Engineer: What is the target, and where does the binder sit?

Analyst: It is a methylated-DNA--protein-cysteine methyltransferase, a DNA repair protein, from Ignavibacteriota. The site centres on a tryptophan-bearing helix and nearby loops. Every structure and outcome here is computed rather than measured.

Engineer: The target sequence is MPSKHVTYLKSPIGQIKNTGDETSVNSILFIFNDTEMEEEIINPVLAQCKKELSEYFSGKRKDFEVPISQAGTEFQQRVWNELSKIPYGKTVSYNFIAESLGDKKSVRAVGTSNGKNQLSIIVPCHRVIGSDGSLTGYAGGLWRKKWLLNHEKEFSDGEMQIEMF

The starting design, an 83-residue minibinder, is SEETEEERERREMAGRLKQMLEMFKEFPNVGKDIQEDFEELKRIIKAMDAEGLRKFLKKQYGKDASQTPEDLLEALEELKKML

Computed backbone of the complex, before any changes:
Amino acid sequence: MPSKHVTYLKSPIGQIKNTGDETSVNSILFIFNDTEMEEEIINPVLAQCKKELSEYFSGKRKDFEVPISQAGTEFQQRVWNELSKIPYGKTVSYNFIAESLGDKKSVRAVGTSNGKNQLSIIVPCHRVIGSDGSLTGYAGGLWRKKWLLNHEKEFSDGEMQIEMF
Amino acid sequence: SEETEEERERREMAGRLKQMLEMFKEFPNVGKDIQEDFEELKRIIKAMDAEGLRKFLKKQYGKDASQTPEDLLEALEELKKML
């Protein structure tokens, strides 16, 4: 179903545009130019999305319940599904994702698919980093990726962890 | 009325950088590692450093656009007005 609904959320790291159909959120994207903002057409799914994202940014929510769906190739869908398994406050490497797919040679394609994710935060592409700990860029900008990782680490401090990344 | 791929990439690049500057003006108390990114961008703008901007964009977004030095200098001129 094509997206019929649009809402916006102001976050600590910028304006977020959310789109959805009758049953699912279809995109959650940082916008870079507010001169082209569309008229909001909100439904219960986008209202839930906005509430859950607000709770995430306040540190009160670590996992999301809102239904999501995004268009992509079968390989992209597999990558995004593996991303969704990465726990809040944790990171994994692109190699780890490729191995999880059973295809160690797909690391570059994993990186490309990670960068094409349309559901920021809820599908946690920001939690994938280089094997050497490098952040390797982010569609919303590396500074936003740093913010998201720092945010999640701050609110997971009660689970002391020794990480090399 | 129809925008070329290069014109779209140029507009998107400018938008990303302007938004970054606006966000740091509004929220100046970000973490130290993020503040360093902001200070790096400010230094690049003040120096009108086109190649520094190209490297900064690659670091931030993980890919190069095919922007010319002239495109980068135009972006720097606009960004400097925001400082």
């Amino acid at each position: 179903m094509p997206s019929k609904h649009v809402t916006y959320l102001k976050s600590p790291i910028g304006q977020i545009k959310n789109t959805g159909d009758e049953t699912s959120v279809n995109s959650i994207l940082f916008i870079f130019n507010d001169t082209e903002m569309e008229e909001e057409i909100i439904n219960p799914v986008l209202a839930q999305c906005k509430k859950e994202l607000s709770e995430y940014f306040s540190g009160k929510r670590k996992d999301f319940e809102v239904p999501i769906s995004q268009a992509g190739t079968e390989f992209q869908q597999r990558v995004w599904n593996e991303l969704s398994k990465i726990p809040y406050g944790k990171t994994v490497s692109y190699n780890f994702i490729a191995e999880s797919l059973g295809d160690k040679k797909s690391v570059r394609a994993v990186g490309t698919s990670n960068g094409k994710n349309q559901l920021s935060i809820i599908v946690p592409c920001h939690r994938v980093i280089g094997s050497d700990g490098s952040l390797t860029g982010y569609a919303g900008g590396l500074w936003r990726k740093k913010w998201l990782l720092n945010h999640e680490k701050e609110f997971s401090d009660g689970e002391m962890q020794i990480e090399m990344f | 009325s129809e925008e070329t791929e290069e014109e779209r990439e140029r507009r998107e690049m400018a938008g990303r950088l302007k938004q970054m500057l606006e966000m740091f003006k509004e929220f100046p108390n970000v973490g130290k590692d993020i503040q360093e990114d902001f200070e790096e961008l400010k230094r690049i703008i003040k120096a009108m450093d086109a190649e520094g901007l190209r490297k900064f964009l690659k670091k931030q977004y993980g890919k190069d656009a095919s922007q010319t030095p002239e495109d980068l200098l135009e972006a720097l001129e606009e960004l400097k007005k925001m400082l």

What does Q19→E in binder helix 1 do?

Analyst: Predicted affinity is about unchanged, so the start remains the working design. Glutamine hydrogen-bonds to target R144 and the I31 backbone. Glutamate keeps its contact with target F32 but trades those bonds for a salt bridge to R144, apparently an even exchange.

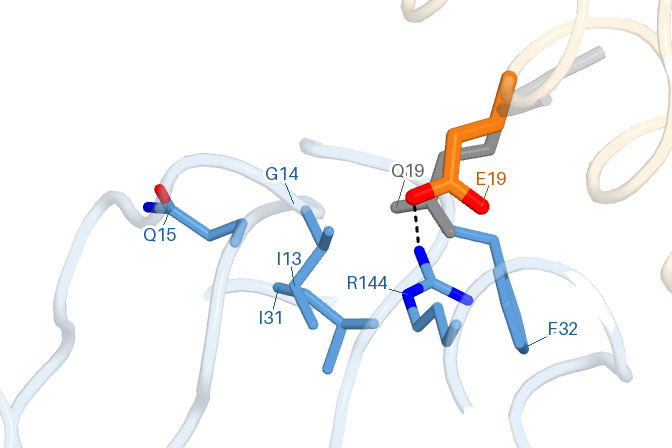
Q19→E near target I31, F32 and R144, with the old side chain gray, the new one orange and target residues blue. Each close-up shows one of several predicted models, with close polar atoms joined by dashes; the description keeps to bonds found in a majority of the models.

Engineer: And D37→Y, in binder helix 2?

Analyst: That mutant ranks lower. Tyrosine lies against target L142, W143 and K146, which probably fails to make up for losing aspartate's salt bridge to K146.

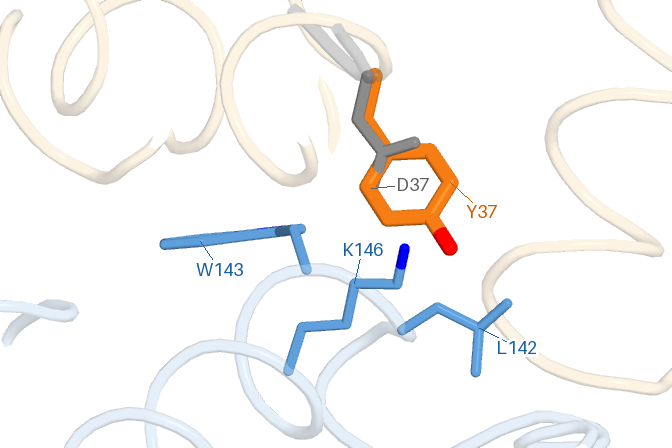
D37→Y beside target L142, W143 and K146.

Engineer: What about Q19→F?

Analyst: Predicted affinity decreases. The ring settles against target G14, giving up the F32 contact and the bonds to I31 and R144. Having no polar group to offer is a likely cause.

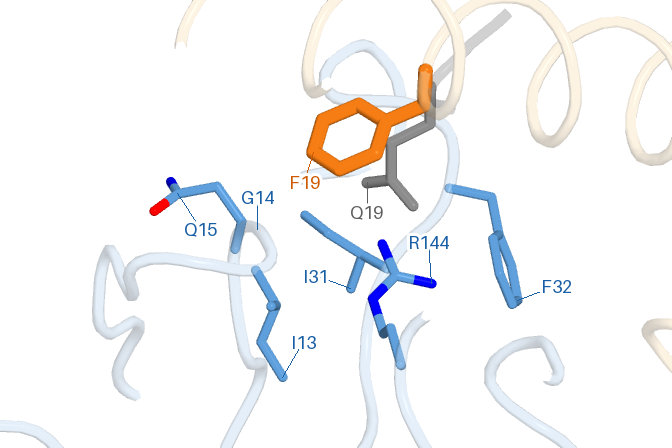
Q19→F with target G14, I31, F32 and R144.

Engineer: Further along helix 1, how does M23→Q fare?

Analyst: It ranks about level and is not kept. Methionine rests on target W143. Glutamine does too, and also reaches I13 and G14, without evident benefit.

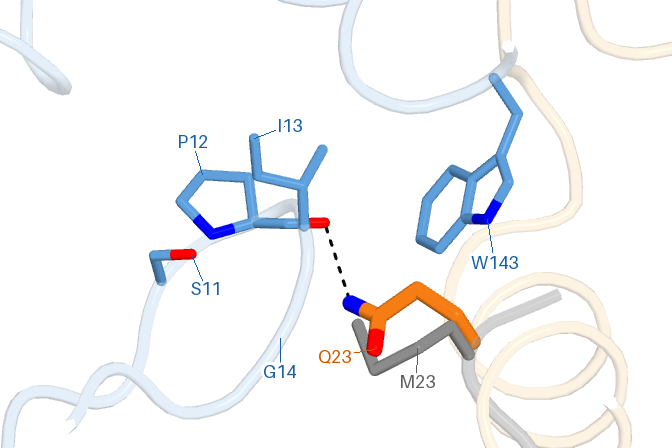
M23→Q near target I13, G14 and W143.

Engineer: What happens with Q60→Y in binder helix 3?

Analyst: Predicted affinity decreases sharply. Binder Q60 hydrogen-bonds to the target backbone at Y138, L142 and W143, around the start of a helix. The mutant cannot be placed reliably, so its contacts are unknown, but a bulky ring plausibly disrupts that network.

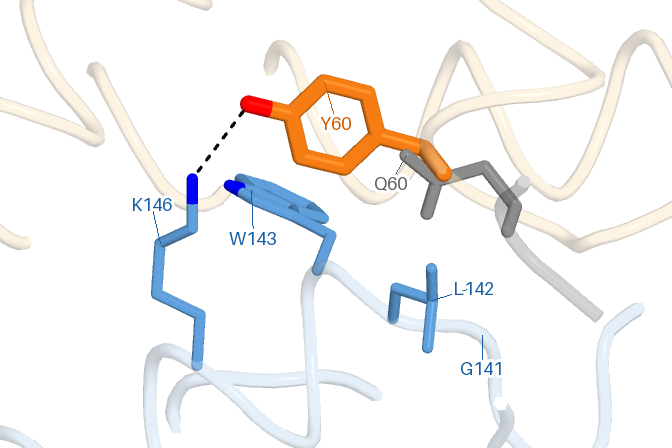
Q60→Y with target G141, L142, W143 and K146.

Engineer: And next door, Y61→R?

Analyst: This swap is expected to reduce affinity. Tyrosine covers the target loop at A139, G140 and G141, whereas arginine only grazes G137 through A139. Glycines leave the backbone exposed, which may suit a flat ring better than a flexible, charged chain.

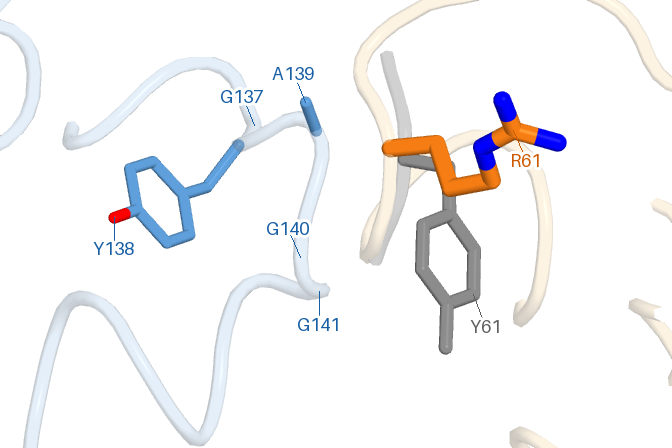
Y61→R along target G137 through G141.

Engineer: What does M23→I give?

Analyst: Predicted affinity increases, and this becomes the working design. Isoleucine keeps target W143 and adds I13. Glutamine also reaches I13 without a gain, so the benefit probably comes from putting a branched, nonpolar side chain between these hydrophobic residues.

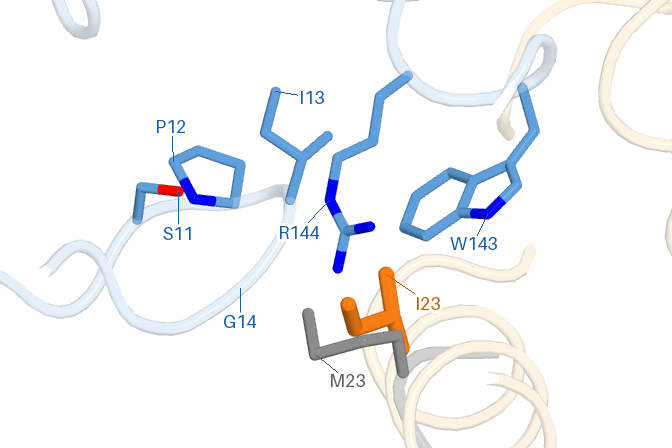
M23→I near target I13 and W143.

Engineer: With I23 in place, how about F27→V in the loop after helix 1?

Analyst: It ranks lower. Phenylalanine sits against target P12, which the shorter valine hardly reaches. The salt bridge from binder E26 to target K10 also disappears, and either loss could contribute.

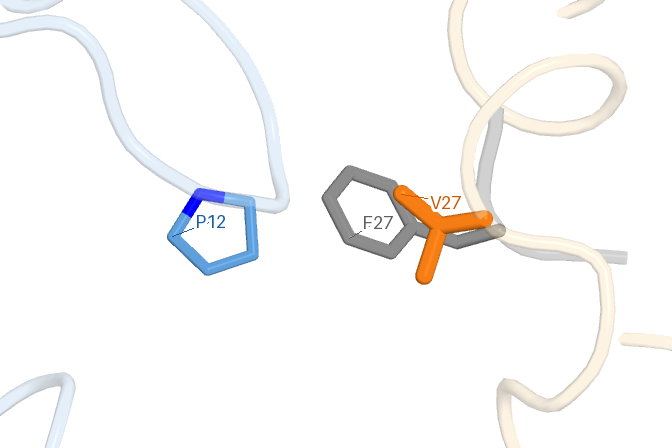
F27→V beside target P12.

Engineer: What does Q19→F do on this background?

Analyst: It ranks far below the working design. Here the ring touches target I31 and F32 but cannot hydrogen-bond to I31 or R144, again suggesting that this position needs a polar group. Binder E26 also loses its bridge to target K10.

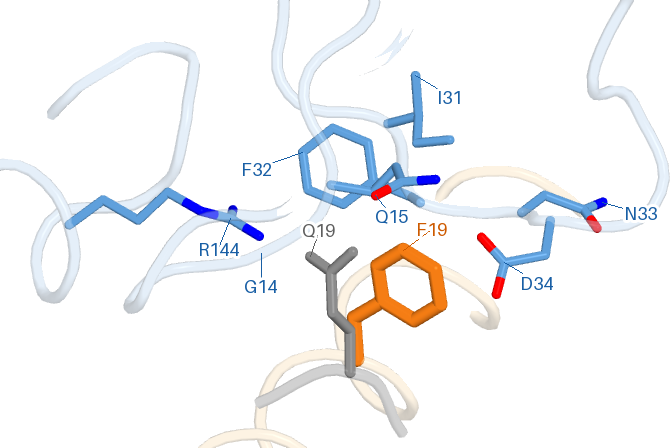
Q19→F among target I31, F32, N33 and R144.

Engineer: And E12→N, earlier in helix 1?

Analyst: Predicted affinity holds steady, and E12 stays. Asparagine removes a like-charge pairing with target E36 and hydrogen-bonds to N33. That looks favorable, so the contacts do not explain the flat result.

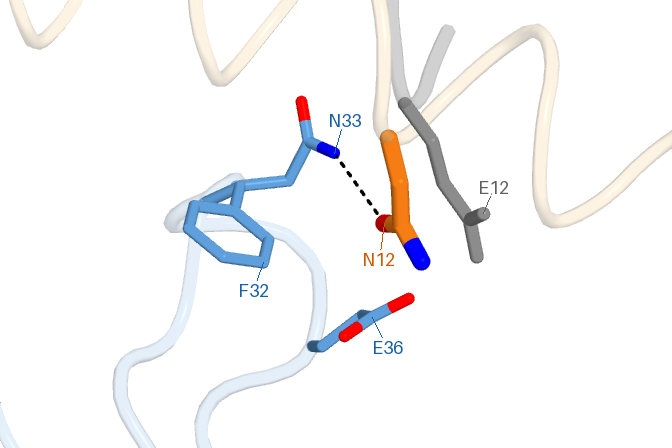
E12→N near target F32, N33 and E36.

Engineer: How does Y61→N compare?

Analyst: The mutant ranks lower. Tyrosine lies over target G140 and G141, while asparagine merely brushes G137, Y138 and G141. As with arginine, losing the ring's broad face seems to be the cost.

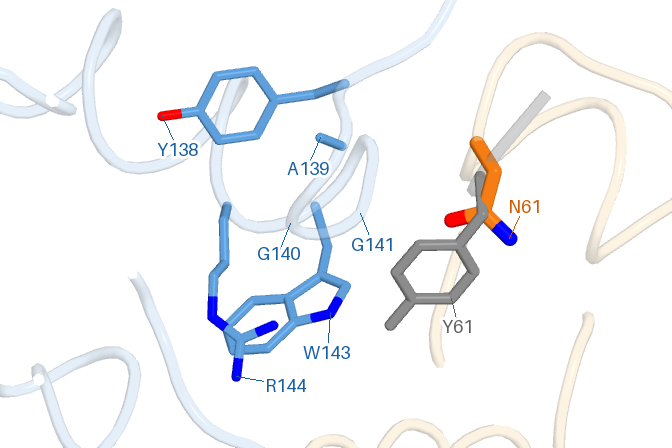
Y61→N along target Y138 through G141.

Engineer: What about D37→H?

Analyst: It is expected to reduce affinity greatly. Histidine contacts target W143, but the K146 salt bridge is gone. Both replacements here remove the negative charge, a likely shared cause, though the contacts leave the larger drop unexplained.

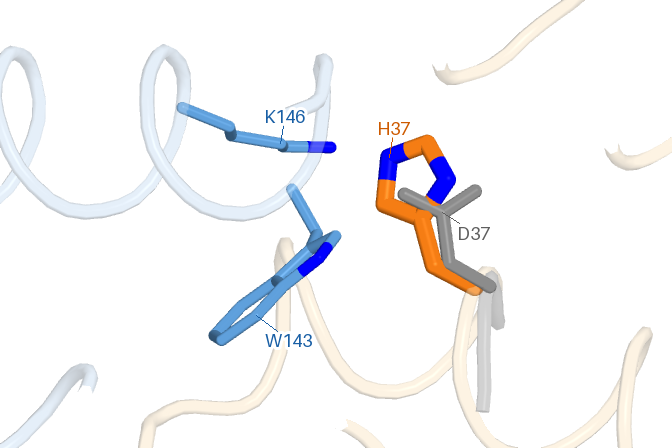
D37→H beside target W143 and K146.

Engineer: Also in helix 2, what comes of I34→V?

Analyst: It ranks higher, so V34 joins I23 in the working design. Valine retains isoleucine's contacts with target K146 and W147 and adds W143, while binder D37 now nestles against W143 and K146. The smaller side chain may let the helices seat more closely. The gain comes despite a lost salt bridge between binder R11 and target E36.

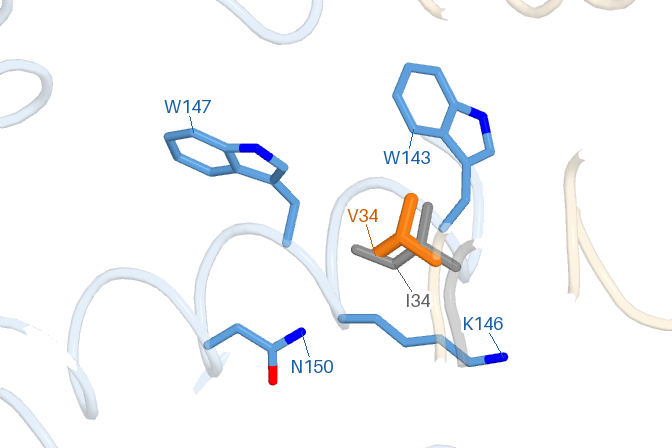
I34→V with target W143, K146 and W147.

Engineer: And G31→P, in the loop leading into helix 2?

Analyst: This swap is expected to enhance affinity, and it is carried forward. Glycine scarcely meets target N150, whereas proline rests against it. Proline also restricts the backbone, so a steadier loop may contribute.

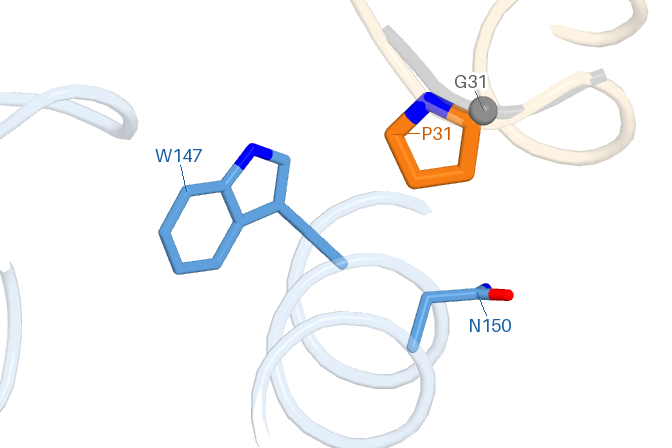
G31→P near target W147 and N150.

Engineer: What does M20→Y do in helix 1?

Analyst: Predicted affinity decreases, so M20 stays. Both side chains contact target W143, but with tyrosine, binder D37 loses its own contact there, while binder F27 gains one with target S11. The rigid ring may fit around the tryptophan less well than flexible methionine.

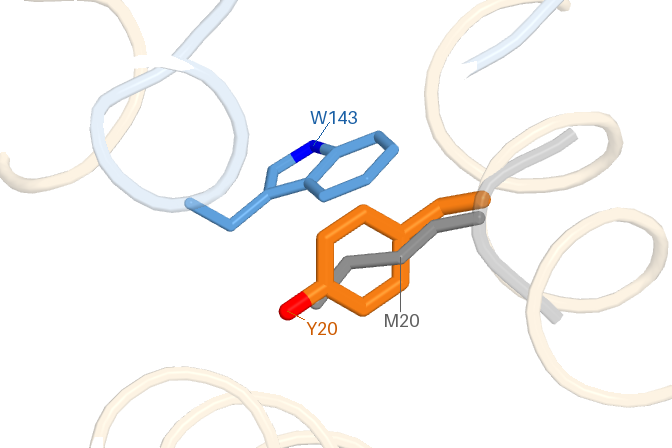
M20→Y beside target W143.

Engineer: Which design is best overall?

Analyst: The one carrying M23→I, I34→V and G31→P. It ranks far higher than the start, and its interface is predicted with confidence. Its sequence is SEETEEERERREMAGRLKQMLEIFKEFPNVPKDVQEDFEELKRIIKAMDAEGLRKFLKKQYGKDASQTPEDLLEALEELKKML

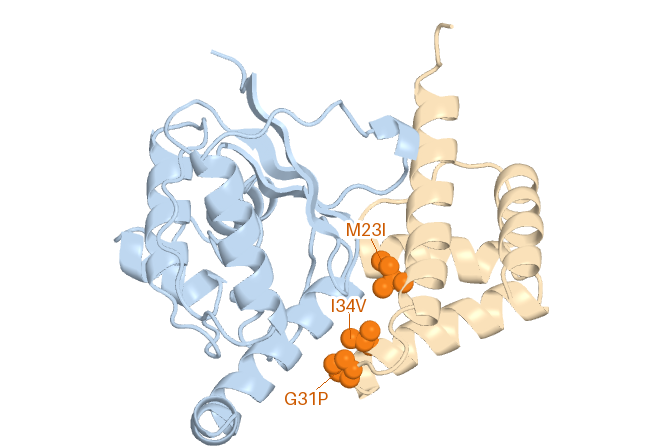
The final complex, with the target pale blue, the binder pale orange and side chains that differ from the start as orange spheres.

Engineer: So what does this target want from a binder?

Analyst: The predictions favor a snug, largely nonpolar surround for target W143, supplied by binder M20, I23, V34 and F38. Branched aliphatic side chains suit positions 23 and 34, with the smaller valine preferred at 34. At the edges, they favor proline at binder 31 against target N150, and aromatic rings at binder 27 and 61, over target P12 and the G140–G141 loop respectively.

They also favor specific polar partners: glutamine or glutamate at binder 19 for target R144, aspartate at binder 37 for target K146, and glutamine at binder 60 for the target backbone around L142 and W143. The swaps to avoid, by these predictions, are those that put rings at these polar positions, replace binder M20 with tyrosine, or take the rings away from binder 27 and 61.